Designing a minibinder against a GIY-YIG nuclease family protein

This site asks a binder to cover aromatic and aliphatic side chains while accommodating the charged groups scattered among them, which are costly to bury unpaired. The target is a GIY-YIG nuclease family protein from the Patescibacteria group, possibly just one domain of it. All structures and binding outcomes here are computed, not measured.

Target sequence: MKYTVYVVRNRERNKIYIGYTSNLIKRLARHNKELPGKKSSFTSKMNGHWEVAYSEDHSTIEEAMAREKYLKSYRGRAFIKKIIGQ

Starting binder, 93 residues: SREIAELVKYYLRYLVSSIEEIDPEDPKDSVGFVEDNVELVIERVEELGYDARKLRRFLRRFKRAGKKIKPEYAREVLEEFARSLRRLIEEIQ

Predicted starting complex, target first:
Amino acid sequence: MKYTVYVVRNRERNKIYIGYTSNLIKRLARHNKELPGKKSSFTSKMNGHWEVAYSEDHSTIEEAMAREKYLKSYRGRAFIKKIIGQ
Amino acid sequence: SREIAELVKYYLRYLVSSIEEIDPEDPKDSVGFVEDNVELVIERVEELGYDARKLRRFLRRFKRAGKKIKPEYAREVLEEFARSLRRLIEEIQ
Repeated sequence: MKYTVYVVRNRERNKIYIGYTSNLIKRLARHNKELPGKKSSFTSKMNGHWEVAYSEDHSTIEEAMAREKYLKSYRGRAFIKKIIGQ
Repeated sequence: SREIAELVKYYLRYLVSSIEEIDPEDPKDSVGFVEDNVELVIERVEELGYDARKLRRFLRRFKRAGKKIKPEYAREVLEEFARSLRRLIEEIQ
């Protein structure tokens, strides 16, 4: 089983989330919900678009949990800012 | 199984921390991401053969609260969920 530790970014809302998953594509699709009704790129953009800024694979959930906690720490967030250019 | 119980307690402590890290002033997105983490932990607990019925009940309640969570009351709601997980940890032998 593969566990992916990820950093996702919503550029429109200037937000970052750090997490882990066993299926990054599925997880990201869940969080990139679009409003029902009209298909509008403006509406989809305003409701948020999460994209992958960084990811790492780990073989165990425990390794992924530990790495995610590190990335959420002061030092880990500094690393993330460097990798994604702020 | 004592080893399994200790591992399950480790996972639940991790989830408590995840909930406590949610910013109550901007909770909506973080709750959604934490819900996914809770589900992944539950799946792992089930893979270990440990009874996850209380955890699945927890997830259902957490998802319901997360759909309508607002900064006005998020701190109290999130603290209640963290306490609920702590009670589950205490019940593990």

The binder meets the target with helix 1, helix 2 and the loop between them. Each mutant is made from the best design so far, the incumbent, and compared with it. Residues belong to the binder unless assigned to the target.

We begin with L7V in helix 1, where leucine grazes target E62. In its presence, predicted binding appears unaffected. Valine grazes the same residue, so there is probably little to lose by shortening this side chain. The edit is not kept.

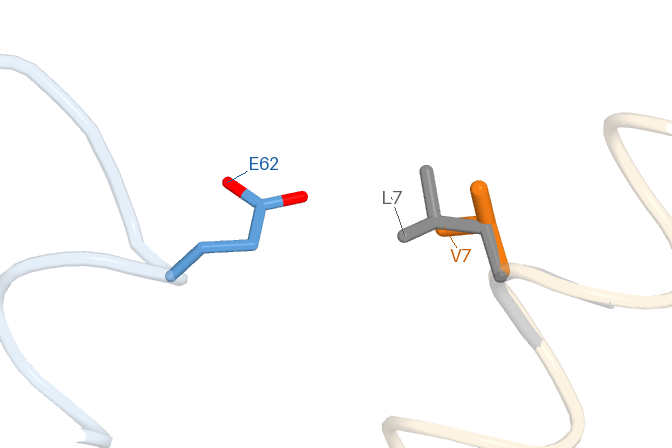
L7V beside target E62, with the old side chain gray, the new one orange and target residues blue. The close-ups each come from a single predicted structure, whose polar contacts are dashed; a bond that most other predictions lack is treated as absent in the text.

F33Y alters a helix 2 ring nestled among target Y6, V8, Y17, H31 and W50. Put simply, the binder is predicted to stick about as before, and the incumbent stays. The pose shifts: tyrosine lies against target Y17, R27, R30 and H31, hydrogen bonding to the histidine. Salt bridges are lost at D26 and D29 and gained at R44, so the changes may cancel.

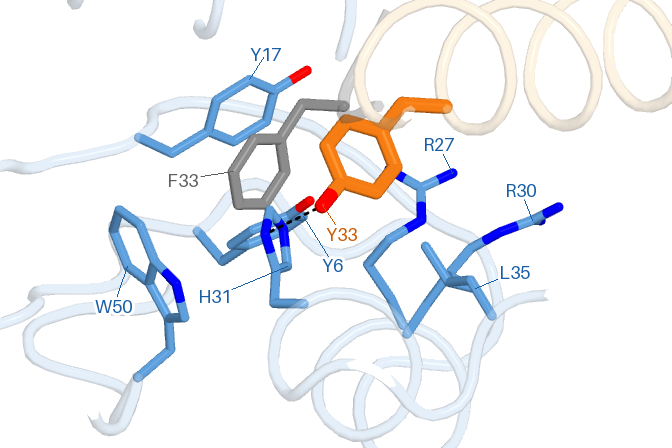
F33Y with target Y6, Y17, R27, R30, H31 and W50.

F33L replaces that same ring, together with L40R, where a helix 2 leucine rests on target Y20 and T21. The thing to know about this pair is that it greatly weakens the predicted interaction, and it is dropped. No reliable pose emerges. Shrinking one hydrophobic contact while charging another may be too much.

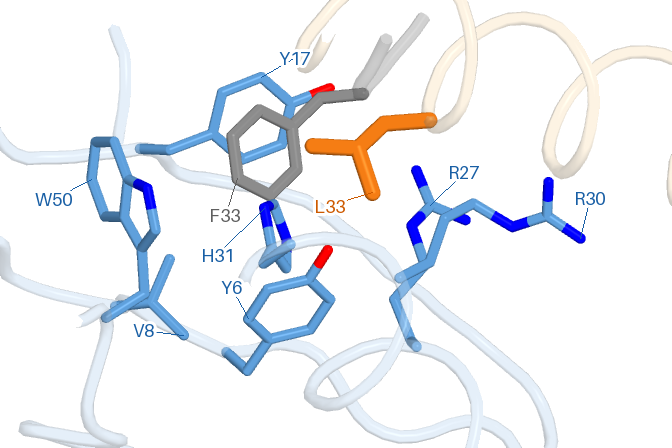
F33L with target Y6, V8, Y17, H31 and W50.

D29E and G32A both fall in helix 2, where D29 pairs with target R13 and K15 and leans on W50, and G32 skims target H31. For this binder, the pair is computed to be binding-neutral and is not kept. Glutamate retains target R13 and W50 but loses K15, while the alanine backbone hydrogen bonds to target R27, plausibly an even exchange.

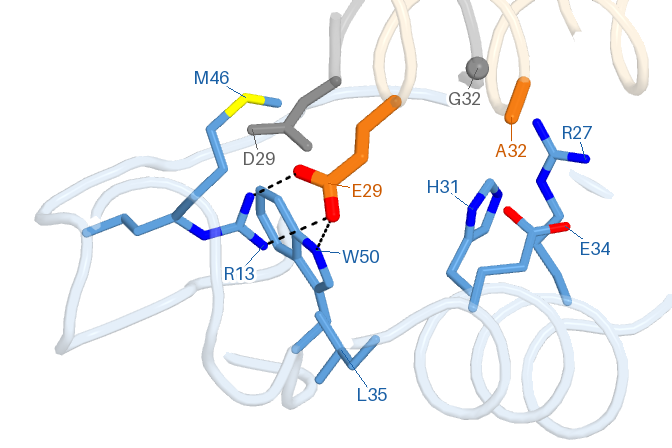
D29E and G32A with target R13, R27, H31 and W50.

D26Q and E39D change two acids, bridged respectively to target K15 from the loop and target R30 from helix 2. The predicted result is a loss relative to the incumbent, which stays. Glutamine only hydrogen bonds to the lysine, the shorter aspartate finds no steady partner, and D29 and F33 leave target W50. Either lost salt bridge could contribute.

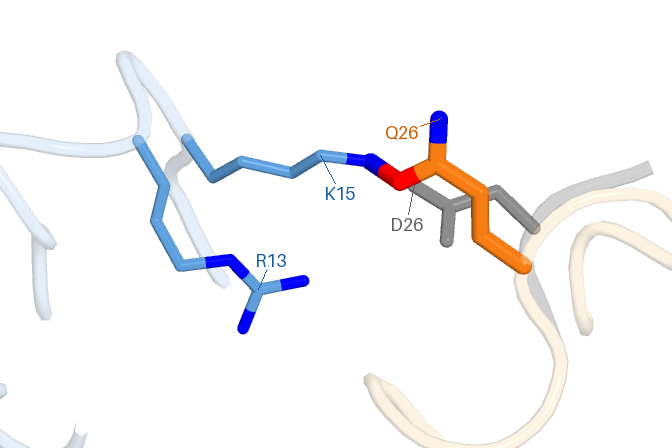
D26Q with target R13 and K15.

D26N changes only the loop aspartate paired with target K15. In its presence, predicted binding appears diminished, and it is discarded. Asparagine hardly reaches the lysine, and D29 again slips off target W50. Since the shape is nearly unchanged, the charge is probably what matters.

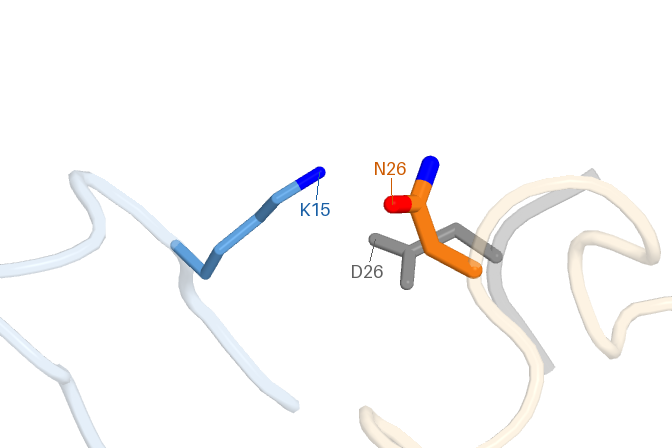
D26N beside target K15.

D29G removes the side chain contacting target R13, K15 and W50, while L40F enlarges the leucine on target Y20 and T21. Put simply, this mutant is predicted to stick far less tightly and is dropped. It has no dependable pose. Lost charge pairing, a helix loosened by glycine or crowding by phenylalanine could each be responsible.

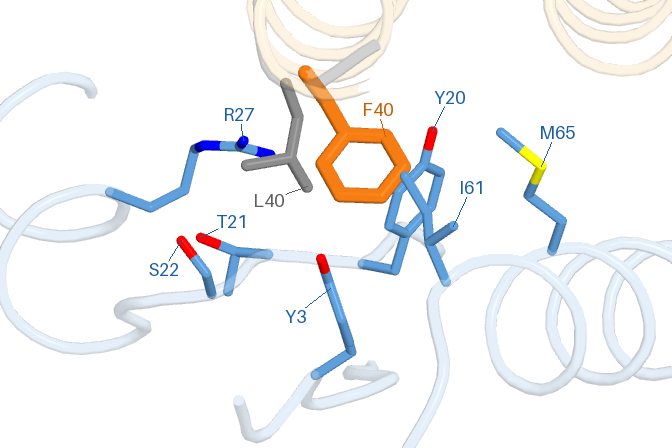
L40F laid onto the earlier design's pose, with target Y20, T21, I61 and M65.

Y14F and D36N come together. Y14, in helix 1, covers target Y20 and M65 and hydrogen bonds to E68; D36, in helix 2, pairs with target R27 and R30 and hydrogen bonds to H31. The pair leaves the predicted interaction essentially alone and is not kept. Phenylalanine preserves the packing without the hydrogen bond, and asparagine bonds to target R27 and the Y20 backbone, perhaps offsetting the losses.

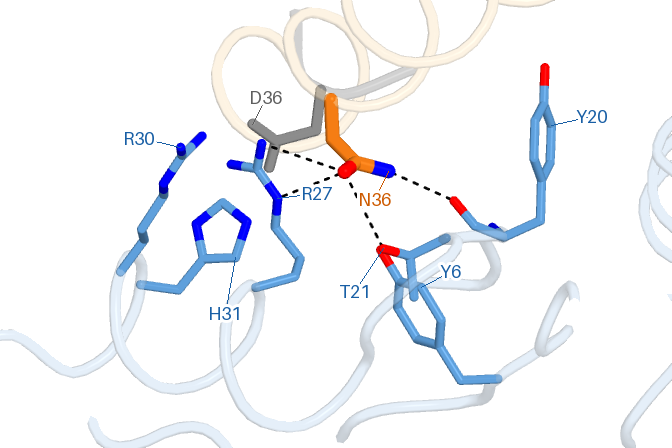
D36N with target Y20, R27, R30 and H31.

N37K changes a helix 2 residue lying on target Y20, and P71R a loop residue with no steady target contact. For this binder, the pair is predicted to help binding, and it becomes the incumbent. Lysine stays on target Y20 and forms a salt bridge with E68, despite the nearby positive charge of K72. D26 also picks up target R13. R71 finds no partner, making the lysine the likelier cause, though neither edit is tested alone.

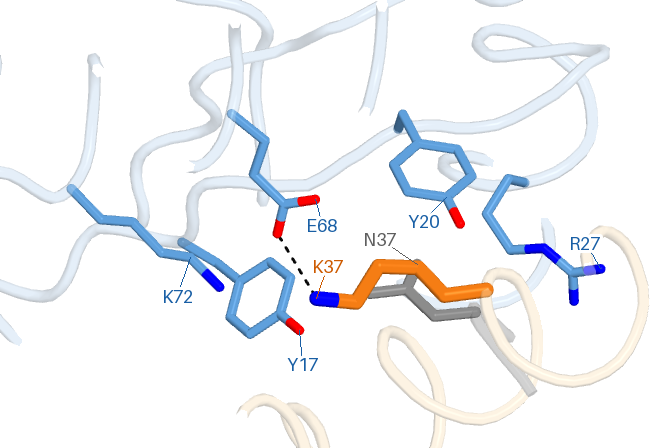
N37K with target Y20, E68 and K72.

Y11R replaces a helix 1 ring that covers target I61, E62 and M65 and hydrogen bonds to E62; E47P replaces a helix 2 residue brushing target M1. The predicted result is a large loss, so the incumbent stands. Arginine bridges to target E62 and still touches I61 and M65, while proline has no steady contact. The ring may be missed, or proline may distort the helix.

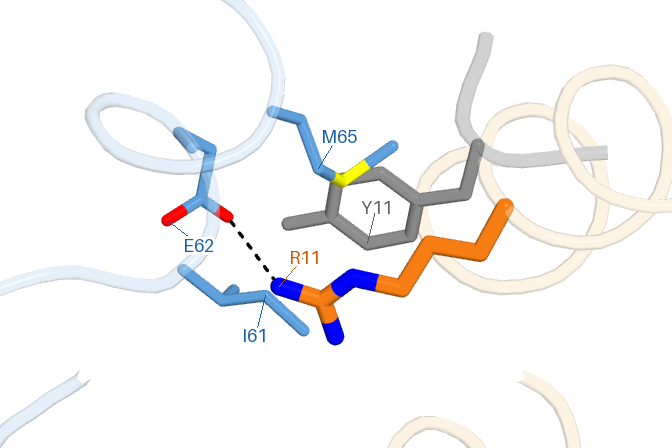
Y11R with target I61, E62 and M65.

G32S adds a side chain where glycine skims target H31. In its presence, predicted binding appears unaffected, and it is not kept. Serine hydrogen bonds to the histidine, a bond that may be worth little more than the water it displaces.

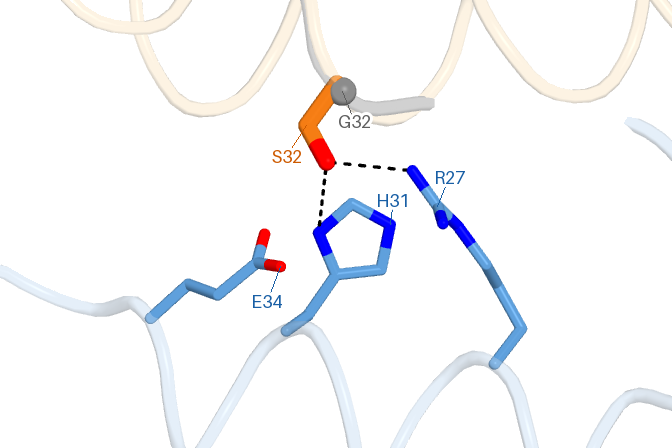
G32S with target R27, H31 and E34.

D36E lengthens the acid that now rests against and pairs with target R27. Put simply, the binder is expected to stick just as before, and the incumbent stays. Glutamate keeps the salt bridge and adds a hydrogen bond to target T21, suggesting some latitude in reach here.

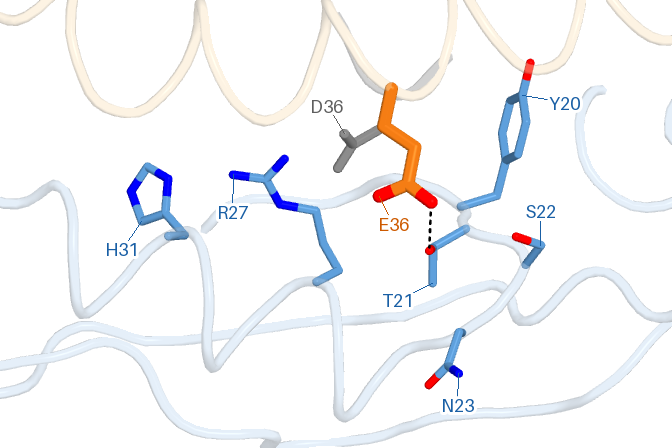
D36E with target T21 and R27.

F33L now comes alone, replacing the ring among target Y6, V8, Y17, H31 and W50. It weakens the predicted interaction and is dropped. Leucine touches target Y6, Y17, R27 and H31 but loses V8 and W50, and probably fills this aromatic hollow less well.

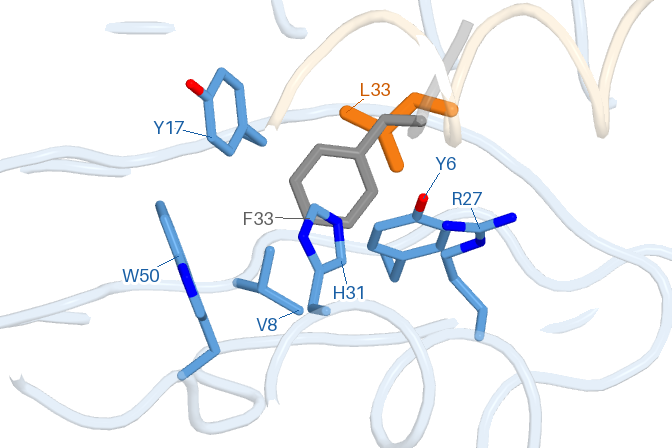
F33L with target Y6, V8, Y17, H31 and W50.

S30E changes a helix 2 serine in marginal contact with target Y17. For this binder, it is predicted to help binding and joins the incumbent. Glutamate lies along target Y17 and pairs with K15, which loop residue D23 now engages too. Length and negative charge both seem suited to a tyrosine beside a lysine.

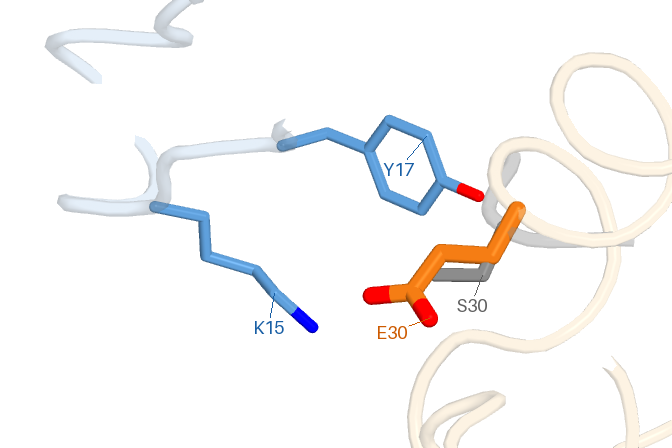
S30E with target K15 and Y17.

E30Q neutralizes that glutamate on target K15 and Y17, and F33W enlarges the ring now touching target V8, Y17, R27, H31 and W50. The predicted result is a loss relative to the incumbent, and neither is kept. Tryptophan occupies much the same hollow, whereas glutamine makes no steady contact and D23 loses target K15. That points toward the missing charge, without clearing tryptophan.

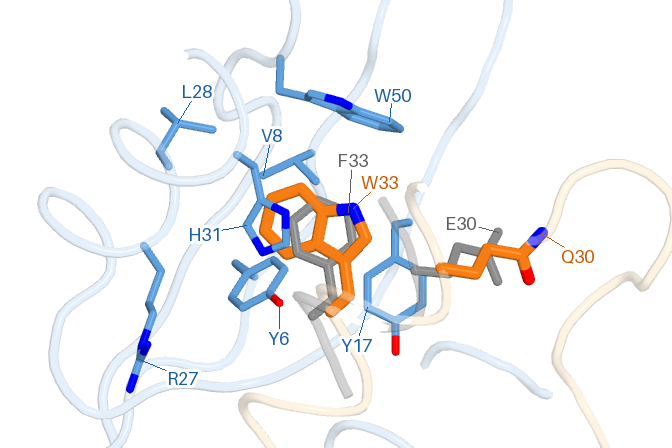
F33W and E30Q, with target Y6, V8, Y17, H31 and W50.

Y14N shrinks the tyrosine that covers target Y20 and M65 and hydrogen bonds to E68. In its presence, predicted binding appears enhanced, and it is carried forward. Asparagine retains those contacts and adds a hydrogen bond to target Y20. Y10 settles onto target M65 and K37 bonds to target Y17, though a few helix 2 contacts lapse. A compact polar group may let its neighbours seat better.

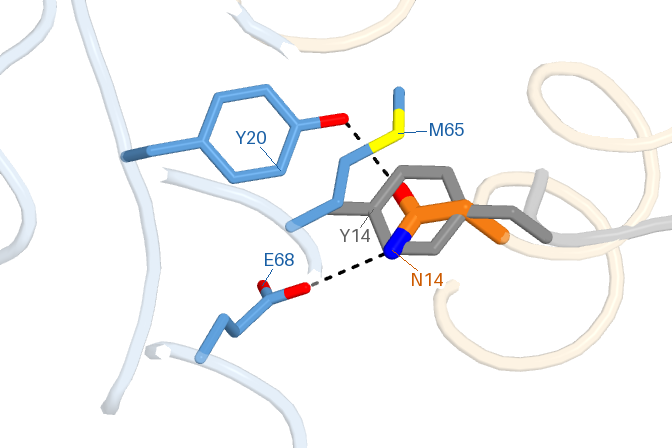
Y14N with target Y20, M65 and E68.

L15F enlarges a helix 1 leucine that only brushes target Y20. Put simply, the binder is predicted to stick far less tightly, and the edit is discarded. Phenylalanine makes no steady target contact, N14 stops packing against target Y20, and D26 loses its backbone bond to target K15. The contacts hardly explain so large a loss; the ring may disturb the binder's own packing.

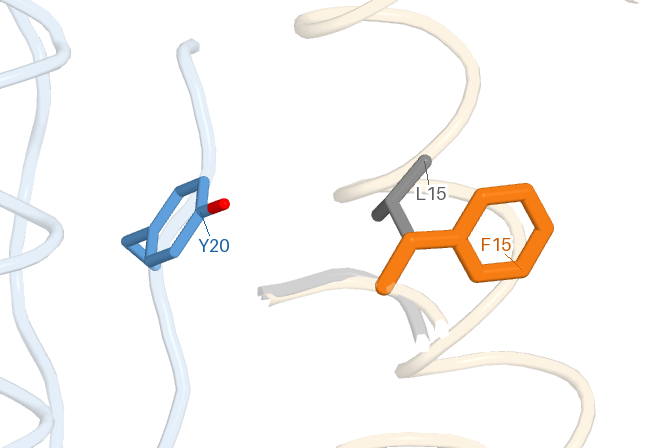
L15F near target Y20.

L40I alters the leucine on target Y20 and T21, and R44S the helix 2 arginine that leans on target I61 and now pairs with E62. The pair greatly weakens the predicted interaction and is dropped. The pose shifts, isoleucine moves against target Y17, Y20 and R27, and serine has no steady partner. Y11 and N14 lose their hydrogen bonds to target E62 and E68, respectively. Either edit might have upset the alignment.

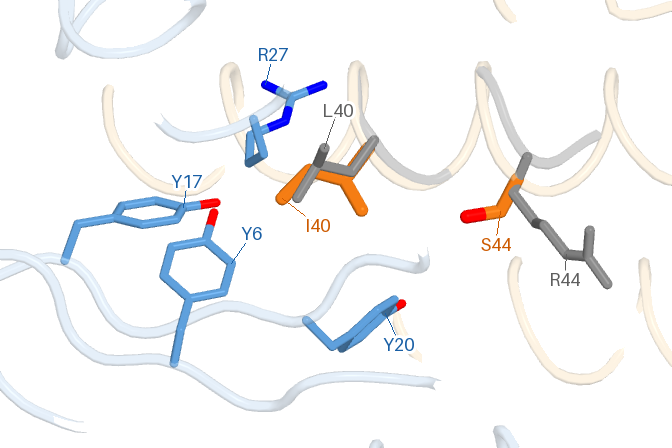
L40I and R44S, with the old binder laid onto the new pose and target Y6, Y17, Y20 and R27 drawn.

The best design overall carries Y14N, S30E, N37K and P71R. It is predicted to bind far better than the start, with a confidently modelled interface.

Final sequence: SREIAELVKYYLRNLVSSIEEIDPEDPKDEVGFVEDKVELVIERVEELGYDARKLRRFLRRFKRAGKKIKREYAREVLEEFARSLRRLIEEIQ

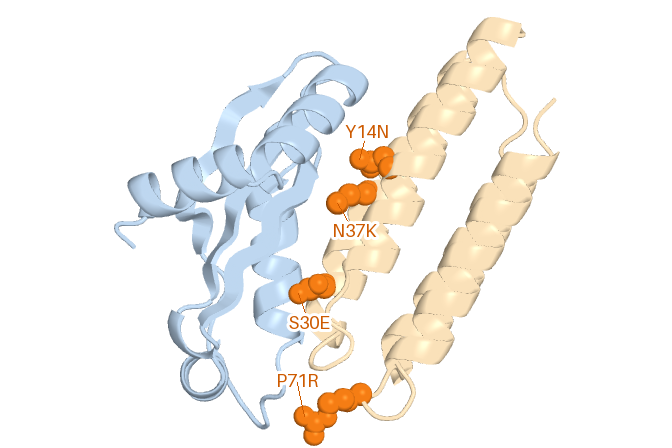
The final complex, target pale blue and binder pale orange, with side chains that differ from the start as orange spheres.

The predictions favor a phenylalanine at 33, in the hollow formed by target V8, Y17, H31 and W50; tyrosine is tolerated there, while leucine falls short. They favor acids at 26 and 30 facing target K15, supported by D23 and by D29 near target R13. Around target Y20 and E68, they prefer a small polar asparagine at 14 and probably a lysine at 37. Positions 7, 32 and 36 appear to allow modest changes.

Y11 and R44 on target I61 and E62, and L40 on target Y20 and T21, are best retained, although the large predicted losses involving them all come from paired edits. The things to avoid, by these predictions, are neutralizing the acids facing target K15, putting a bulky ring at 15 and, less certainly, introducing proline at 47 or glycine at 29.